Changing a minibinder against a YbjN domain-containing protein

The target was a YbjN domain-containing protein from Kaistella daneshvariae.

Target sequence, which may be one domain of the protein: MKTKFTILILFCLFANFFHGQTTVLQSGTTLAALEDYYKKAGYTILDKGDGYLELKQGQKDSFFLDSSSYFLVFSTNPLLKENISQSKIDALLGRINDGPVVKAIHVPEKRKLLVEYYFPVSKGYTLETLLEVSSFFQSFAFGVYDKDQEKILE

Starting sequence of the 66-residue minibinder: SLQALYKKLLKTPMSNEGKLEEYFKEYLRLNGIDPDDLSDEDFANMFDFFKAFVRRLKRAAGVPDN

In silico complex, binder last:
Amino acid sequence: MKTKFTILILFCLFANFFHGQTTVLQSGTTLAALEDYYKKAGYTILDKGDGYLELKQGQKDSFFLDSSSYFLVFSTNPLLKENISQSKIDALLGRINDGPVVKAIHVPEKRKLLVEYYFPVSKGYTLETLLEVSSFFQSFAFGVYDKDQEKILE
Amino acid sequence: SLQALYKKLLKTPMSNEGKLEEYFKEYLRLNGIDPDDLSDEDFANMFDFFKAFVRRLKRAAGVPDN
Repeated sequence: MKTKFTILILFCLFANFFHGQTTVLQSGTTLAALEDYYKKAGYTILDKGDGYLELKQGQKDSFFLDSSSYFLVFSTNPLLKENISQSKIDALLGRINDGPVVKAIHVPEKRKLLVEYYFPVSKGYTLETLLEVSSFFQSFAFGVYDKDQEKILE
Repeated sequence: SLQALYKKLLKTPMSNEGKLEEYFKEYLRLNGIDPDDLSDEDFANMFDFFKAFVRRLKRAAGVPDN
């Protein structure tokens, strides 16, 4: 009886140690390695190619993750409604770009915005922070749709 | 204008780095940055960043890299 309790207490202590660990990633961590981490975190890989992943978590909107020297770049391509005047598009861009965190540009060719967030990686980062930012980017935490006062996005 | 530059970038293959570098300098000037004020290291790093942006621009526009 005492030996079983001692073993159980030791397992609980070890579990607490492993539960508290963070995964530290270097700036050179490959997208292939990140793909594995995202899959383990419950993401679906919708697409991948040279220098990018497209990621989806459950019912949230998908996003792109692109690698670069100093940043992992989160982006999404919101679709504009048809027949929206340029003045309304420019007004929305102004509201987004006057705010912090994200930038947006108009891509007329497919009636899209390109909305980007730059996550700095030059000194390394944690998987926990990366996944937290991923969740916020998907769930309107960066406020792009809240700034769409004239309801010009699909 | 930046929109005019984006249209040029969409028509430029990613393999044509000479043309991309010309447009990168134009991009810098449109943002009030003289390309000649950048060190060689800063220029190279910012150009790599710019090329990555062009890939994202092409993806949003539905345009292939080539």

All structures and binding outcomes here were predicted by computation, and none came from an assay.

The first step, L10I in binder helix 1, gave a binder predicted to be equivalent to the start. Leucine and isoleucine both rested against target E109, suggesting that this contact tolerated a differently branched side chain. The starting design remained the parent sequence, the one on which the next change was made.

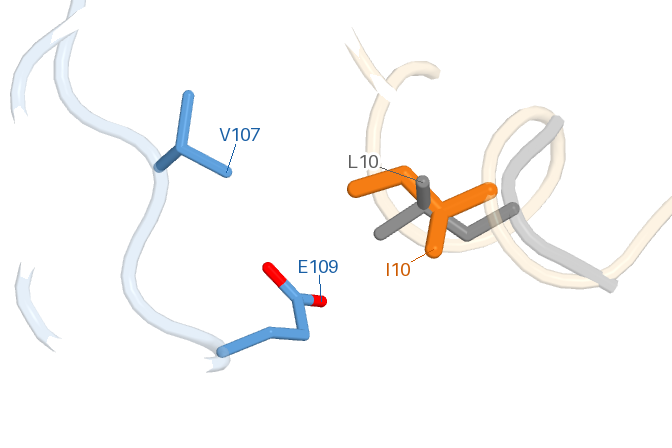
L10I beside target V107 and E109, with the old side chain in gray, the new one in orange and target residues in blue. Throughout, dashed lines are the polar contacts of just the one model drawn; only those that persist from model to model count as bonds in the text.

Taken alone, D37S was predicted to bind about as tightly as the parent sequence. Neither aspartate nor serine at this binder loop position kept contact with the target. Binder N45 stopped leaning on target Y70, at no evident cost, and D37 stayed.

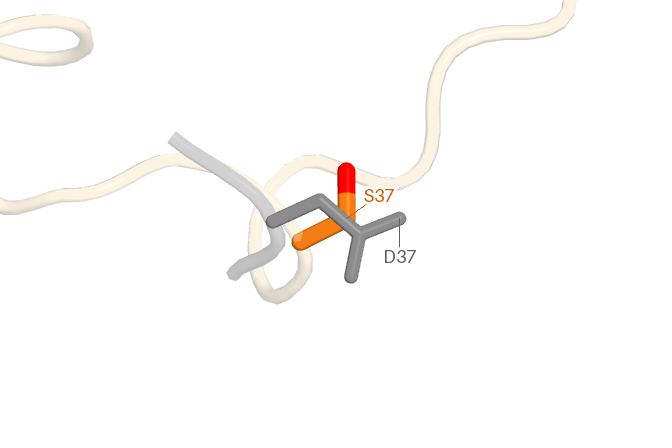
D37S, with no target residue near enough to draw.

For A61P, in the loop after binder helix 3, predicted affinity was higher than for the parent sequence. Alanine had only grazed target V107, E109 and K110, whereas proline settled against target L79 and K112 as the binder shifted position. Binder K7 met target E109, and binder N45 gained a hydrogen bond to target S69. In exchange, binder Q3, Y6 and R59 lost contacts with target H106, I105 and S75, respectively. Proline restricts the backbone and may have held the loop in a shape suited to this surface. A61P was carried forward.

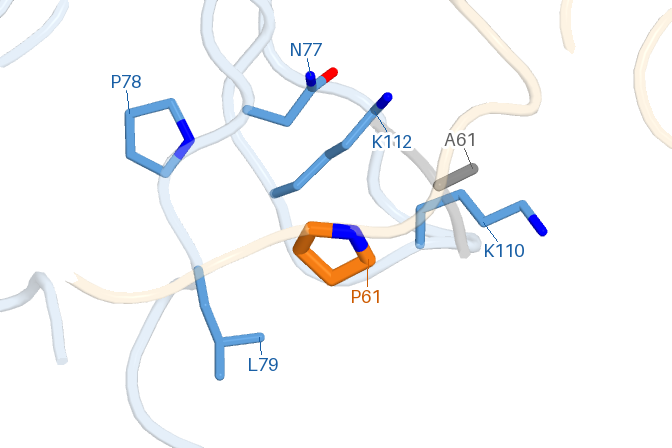
A61P, with the old binder laid onto the new pose, near target N77, P78, L79, K110 and K112.

The computed effect of A60Q on binding was detrimental. Alanine in this binder loop had brushed target N77, while glutamine lay against target K110. Although binder P61 gained contact with target N77, binder G62 lost its backbone hydrogen bonds to target N77 and L79, and binder V63 left L79. The longer side chain probably disturbed the pairing of the two backbones, and A60 was retained.

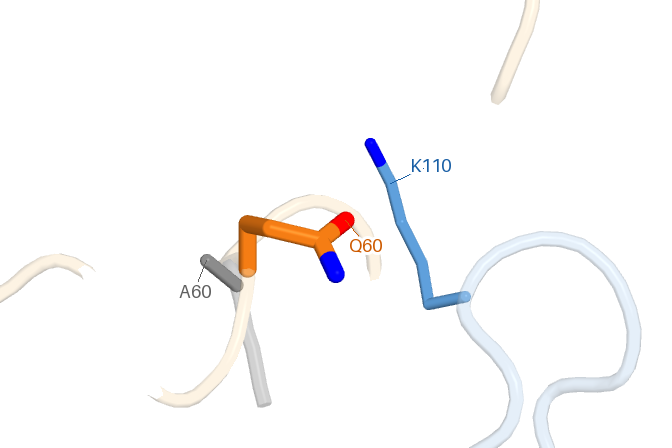
A60Q beside target K110.

With L5I, the modelled association seemed to hold. Neither side chain at this position in binder helix 1 made a lasting contact with the target, so there was little at the interface to gain or lose. The parent sequence kept L5.

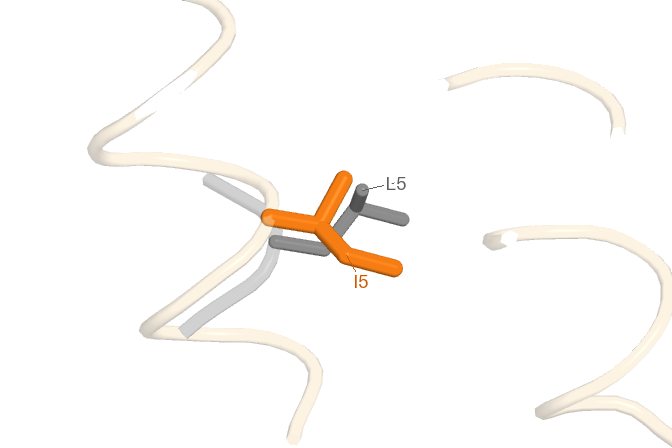
L5I, with no target residue close enough to show.

D42V, in binder helix 3, was predicted to be affinity-neutral. Aspartate had made only glancing contact with target Y70, and valine had no steady partner. The charge appeared to contribute little in this setting, and the change was not adopted.

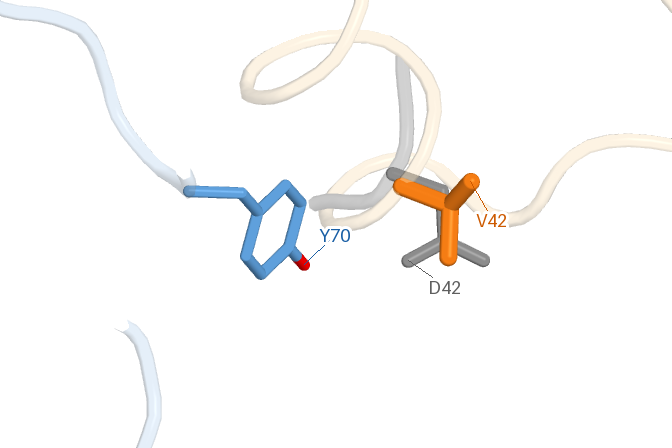
D42V near target Y70.

The predicted verdict on A52M, also in helix 3, was an impaired binder. Alanine had scarcely reached target S67 and S68, and methionine pressed against both as well as target D66. However, binder N45 and D48 each lost a hydrogen bond to target S69. The added bulk may have pushed the helix away from that target loop, costing more than the new contacts returned. A52 stayed.

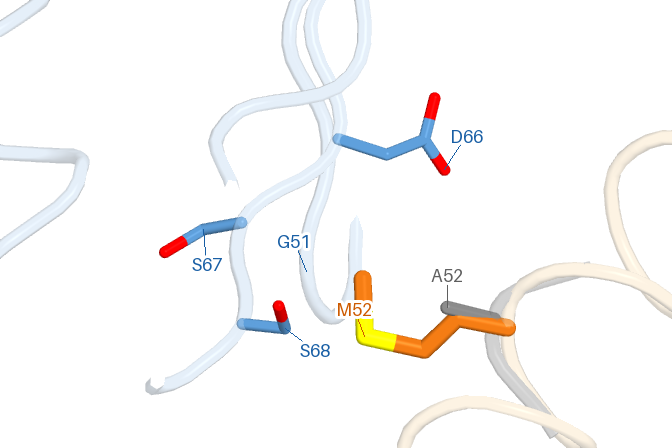
A52M among target G51, D66, S67 and S68.

On its own, R56F was predicted to bind far less tightly than the parent sequence. From binder helix 3, arginine had lain across target D66, V73, L114 and E116, forming a salt bridge with E116, a hydrogen bond to target Y118 and a backbone hydrogen bond to target K112. The phenylalanine variant could not be placed reliably on the target, so its contacts were unknown. A rigid, wide ring plausibly fitted badly where a flexible chain had lain. The change was discarded.

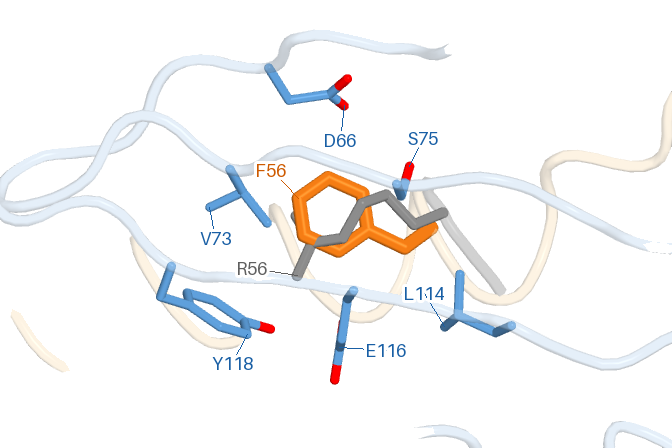
R56F with target D66, V73, S75, L114, E116 and Y118.

Variant D48Y had a lower computed affinity than the parent sequence. The aspartate in binder helix 3 had hydrogen-bonded to both the backbone and the side chain of target S69. Tyrosine traded those bonds for contact with target S68. Binder N45 also lost its bond to S69 and binder R55 parted from target G51, although binder L10 reached target K110. This serine-containing loop seemed to prefer a compact hydrogen-bond acceptor to a large ring, and D48 was kept.

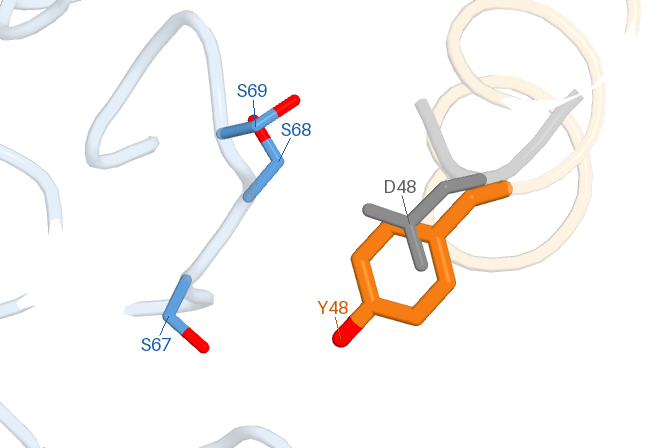
D48Y beside target S67, S68 and S69.

The effect of K58Q on predicted binding was neutral. At the end of binder helix 3, both residues hydrogen-bonded to target K110 through their backbone, which probably explained the indifference to the side chain. Binder L10 gained contacts with target V107 and K110, while binder K7 lost target E109. The parent sequence was unchanged.

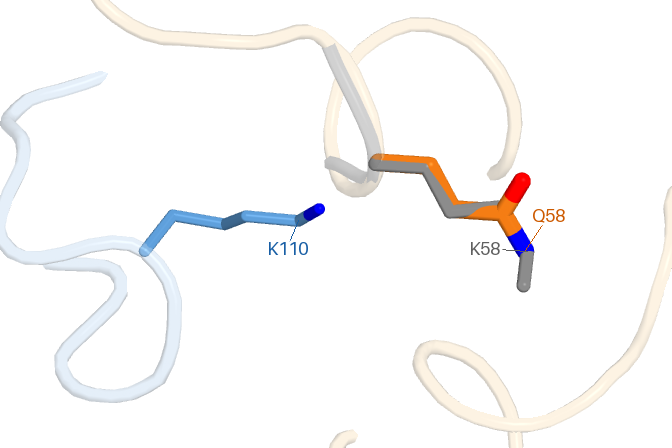
K58Q beside target K110.

With R56M, association with the target seemed to hold in the prediction. Methionine covered the same target residues as arginine, D66, V73, L114 and E116, and kept the backbone bond to target K112, but lacked the salt bridge and the bond to target Y118. Set against phenylalanine, this suggested that a long, flexible shape mattered more than charge. New contacts from binder D42 to target Y70 and from binder F49 to target V73 may also have compensated. R56 remained.

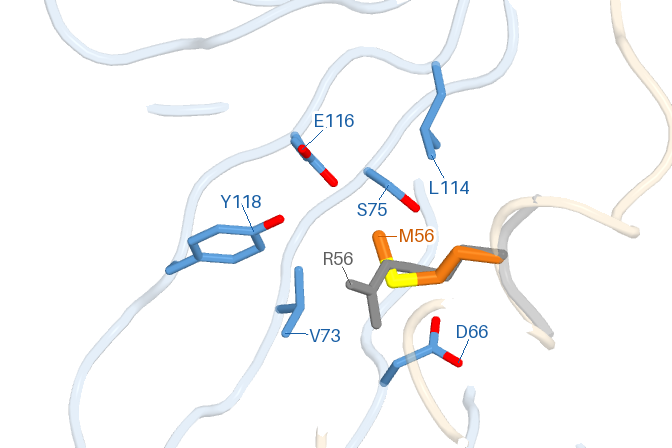
R56M with target D66, V73, S75, L114, E116 and Y118.

F49N, in binder helix 3, was computed to be affinity-enhancing. Phenylalanine had rested on target F71 and Y118. Asparagine instead lay against target S69 and hydrogen-bonded to its backbone and to target S68. Elsewhere, binder Y6 met target I105 and binder F53 met target E116, while binder R55 lost its links to target G51 and D66. Hydrogen bonds to this target loop were apparently worth more than the aromatic contacts they replaced. F49N joined A61P in the parent sequence.

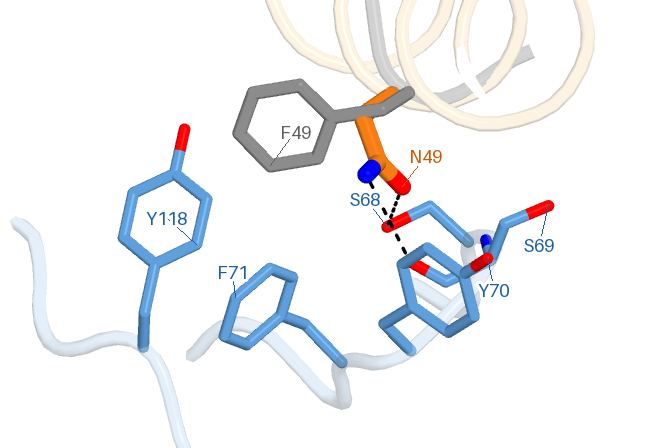
F49N among target S68, S69, Y70, F71 and Y118.

The step to R59E produced a binder predicted to be severely impaired. Arginine in this binder loop had leaned on target F64, formed a salt bridge with target D66 and bonded through its backbone to target K112. No trustworthy bound arrangement emerged for the variant. Glutamate would remove the salt bridge and bring a negative charge toward D66, a likely reason for the loss. R59 was retained.

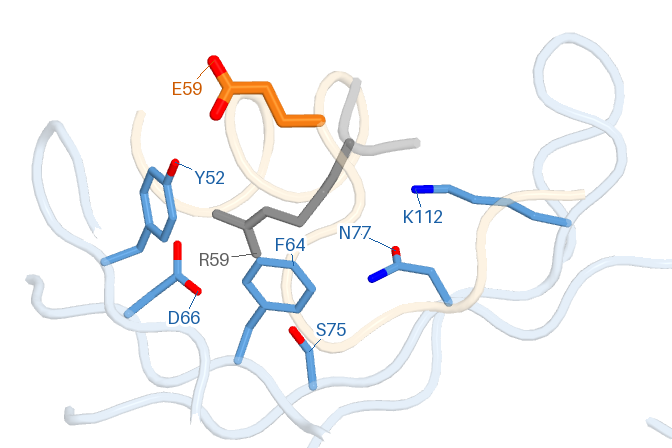
R59E, with the variant laid onto the earlier design's pose, near target Y52, F64, D66, S75, N77 and K112.

By itself, A52G was expected to bind about as tightly as the parent sequence. Alanine had only skimmed target D66 and S68, and glycine had no persistent contact. Farther along the binder, G62, V63 and P64 lost contacts with target L79, E154 and Y145, respectively, without an evident penalty. Together with A52M, this suggested that position 52 mainly needed to stay small. Alanine was kept.

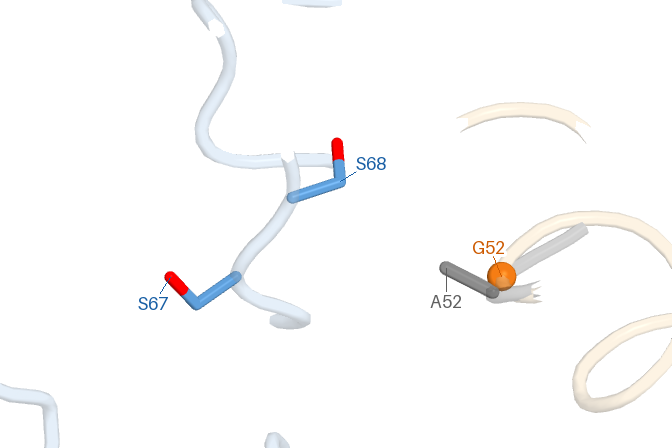
A52G beside target S67 and S68.

For K58R, predicted affinity was similar to that of the parent sequence. Arginine preserved the backbone hydrogen bond to target K110, as glutamine had. All three side chains thus behaved alike, as might be expected when the main chain makes the contact. K58 stayed.

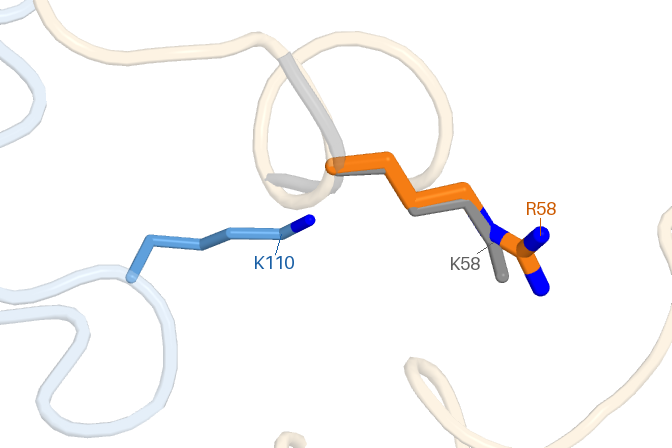
K58R beside target K110.

L10M had a neutral effect on modelled binding. Methionine kept leucine's contact with target E109 and extended to target V107 and K110, while binder K7 lost its hold on E109. Touching more of the target brought no net benefit here, and the parent sequence kept L10.

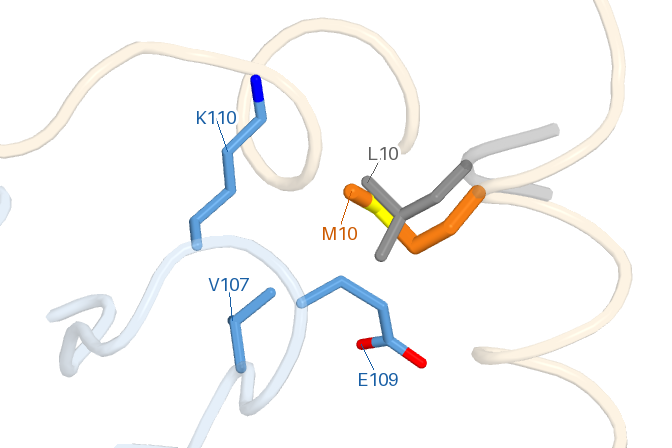
L10M near target V107, E109 and K110.

With N49D, the predicted association seemed to improve. Aspartate kept asparagine's hydrogen bonds to target S68 and the S69 backbone, added one to the backbone of target Y70, and nestled against target S68, Y70 and F71. Binder M46 also reached Y70, though binder N45 lost its bond to S69. A carboxylate accepts hydrogen bonds on both oxygens, so it may have matched the loop's backbone NH groups better than an amide, while phenylalanine could offer no such bonds. N49D was carried forward.

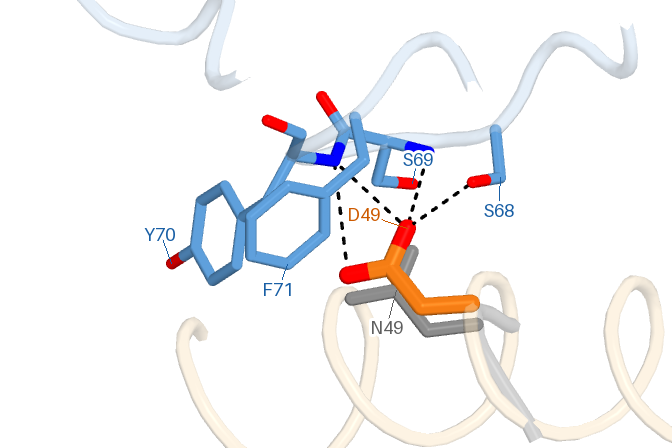
N49D among target S68, S69, Y70 and F71.

R56N was predicted to be affinity-reducing. Asparagine hydrogen-bonded to target S75 and E116 and kept the contacts with target K112 and L114. It no longer covered target D66 and V73, and both the salt bridge and the bond to target Y118 were gone. Binder D49 also lost some contact with target S68, and new contacts from binder R55 and R59 did not make up the difference. Since uncharged methionine had been tolerated, asparagine's short reach was the likelier problem. R56 stayed.

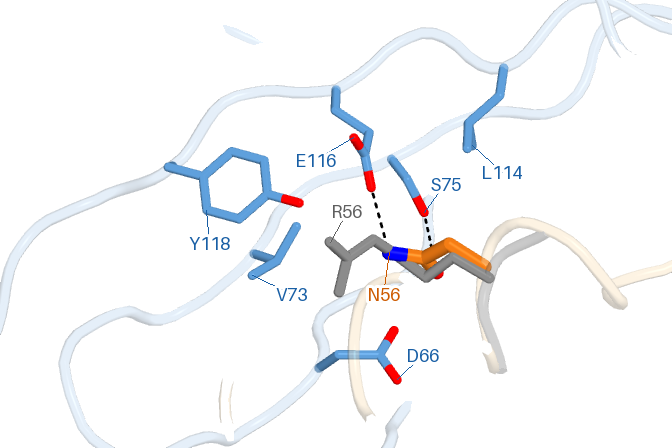
R56N with target D66, V73, S75, L114, E116 and Y118.

The computed verdict on P61W was a greatly impaired binder. Proline had sat against target L79 and K112, whereas tryptophan lay on target V107 and K110, residues the original alanine had grazed. Binder Q3, Y6 and A60 gained contacts, but binder L10 left target E109, binder F53 left target L114, and binder R56 lost its backbone bond to target K112. Replacing proline's constraint with a bulky ring probably unsettled the loop and the helix before it. P61 was kept.

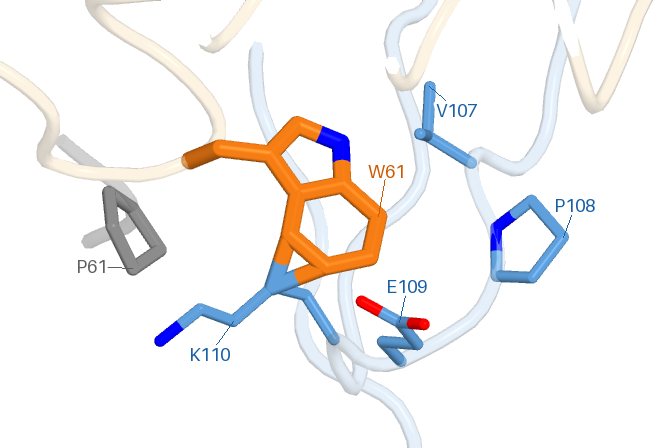
P61W, with the old binder laid onto the new pose, near target V107, P108, E109 and K110.

The best design overall was F49D/A61P, with position 49 reached by way of asparagine. It was predicted to bind far better than the start, and its interface was modelled with confidence.

Final sequence: SLQALYKKLLKTPMSNEGKLEEYFKEYLRLNGIDPDDLSDEDFANMFDDFKAFVRRLKRAPGVPDN

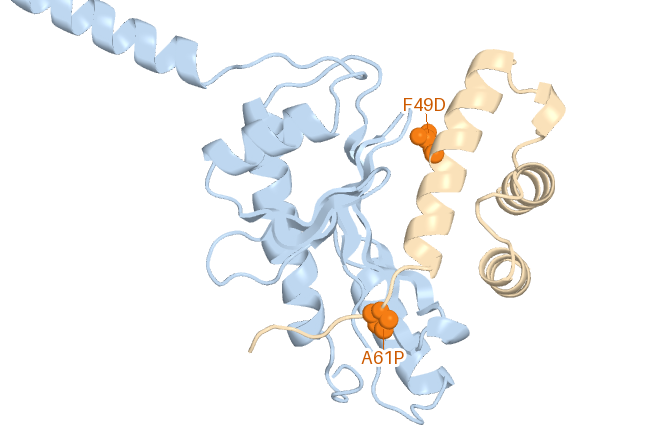
The final complex, with the target in pale blue, the binder in pale orange and the side chains that differ from the start as orange spheres.

Against this target, the predictions favored an interface carried by binder helix 3 and the loop after it. The target loop from S68 to Y70 was best served by short hydrogen-bond acceptors, with aspartates at binder positions 48 and 49 supported by N45, and by a small residue at 52. Binder position 56 called for a long, flexible side chain, arginine or methionine, to span target D66, V73, L114 and E116. In the binder loop, the predictions favored arginine at 59 opposite target D66, alanine at 60, and proline at 61 against target L79 and K112, next to the backbone pairing of binder G62 with target N77 and L79.

The changes tried at binder positions 5, 10, 37, 42 and 58 made little predicted difference. The choices to avoid were those that added bulk at 48, 52 or 60 or shortened the side chain at 56, and above all an aromatic ring at 56 or 61 or a negative charge at 59.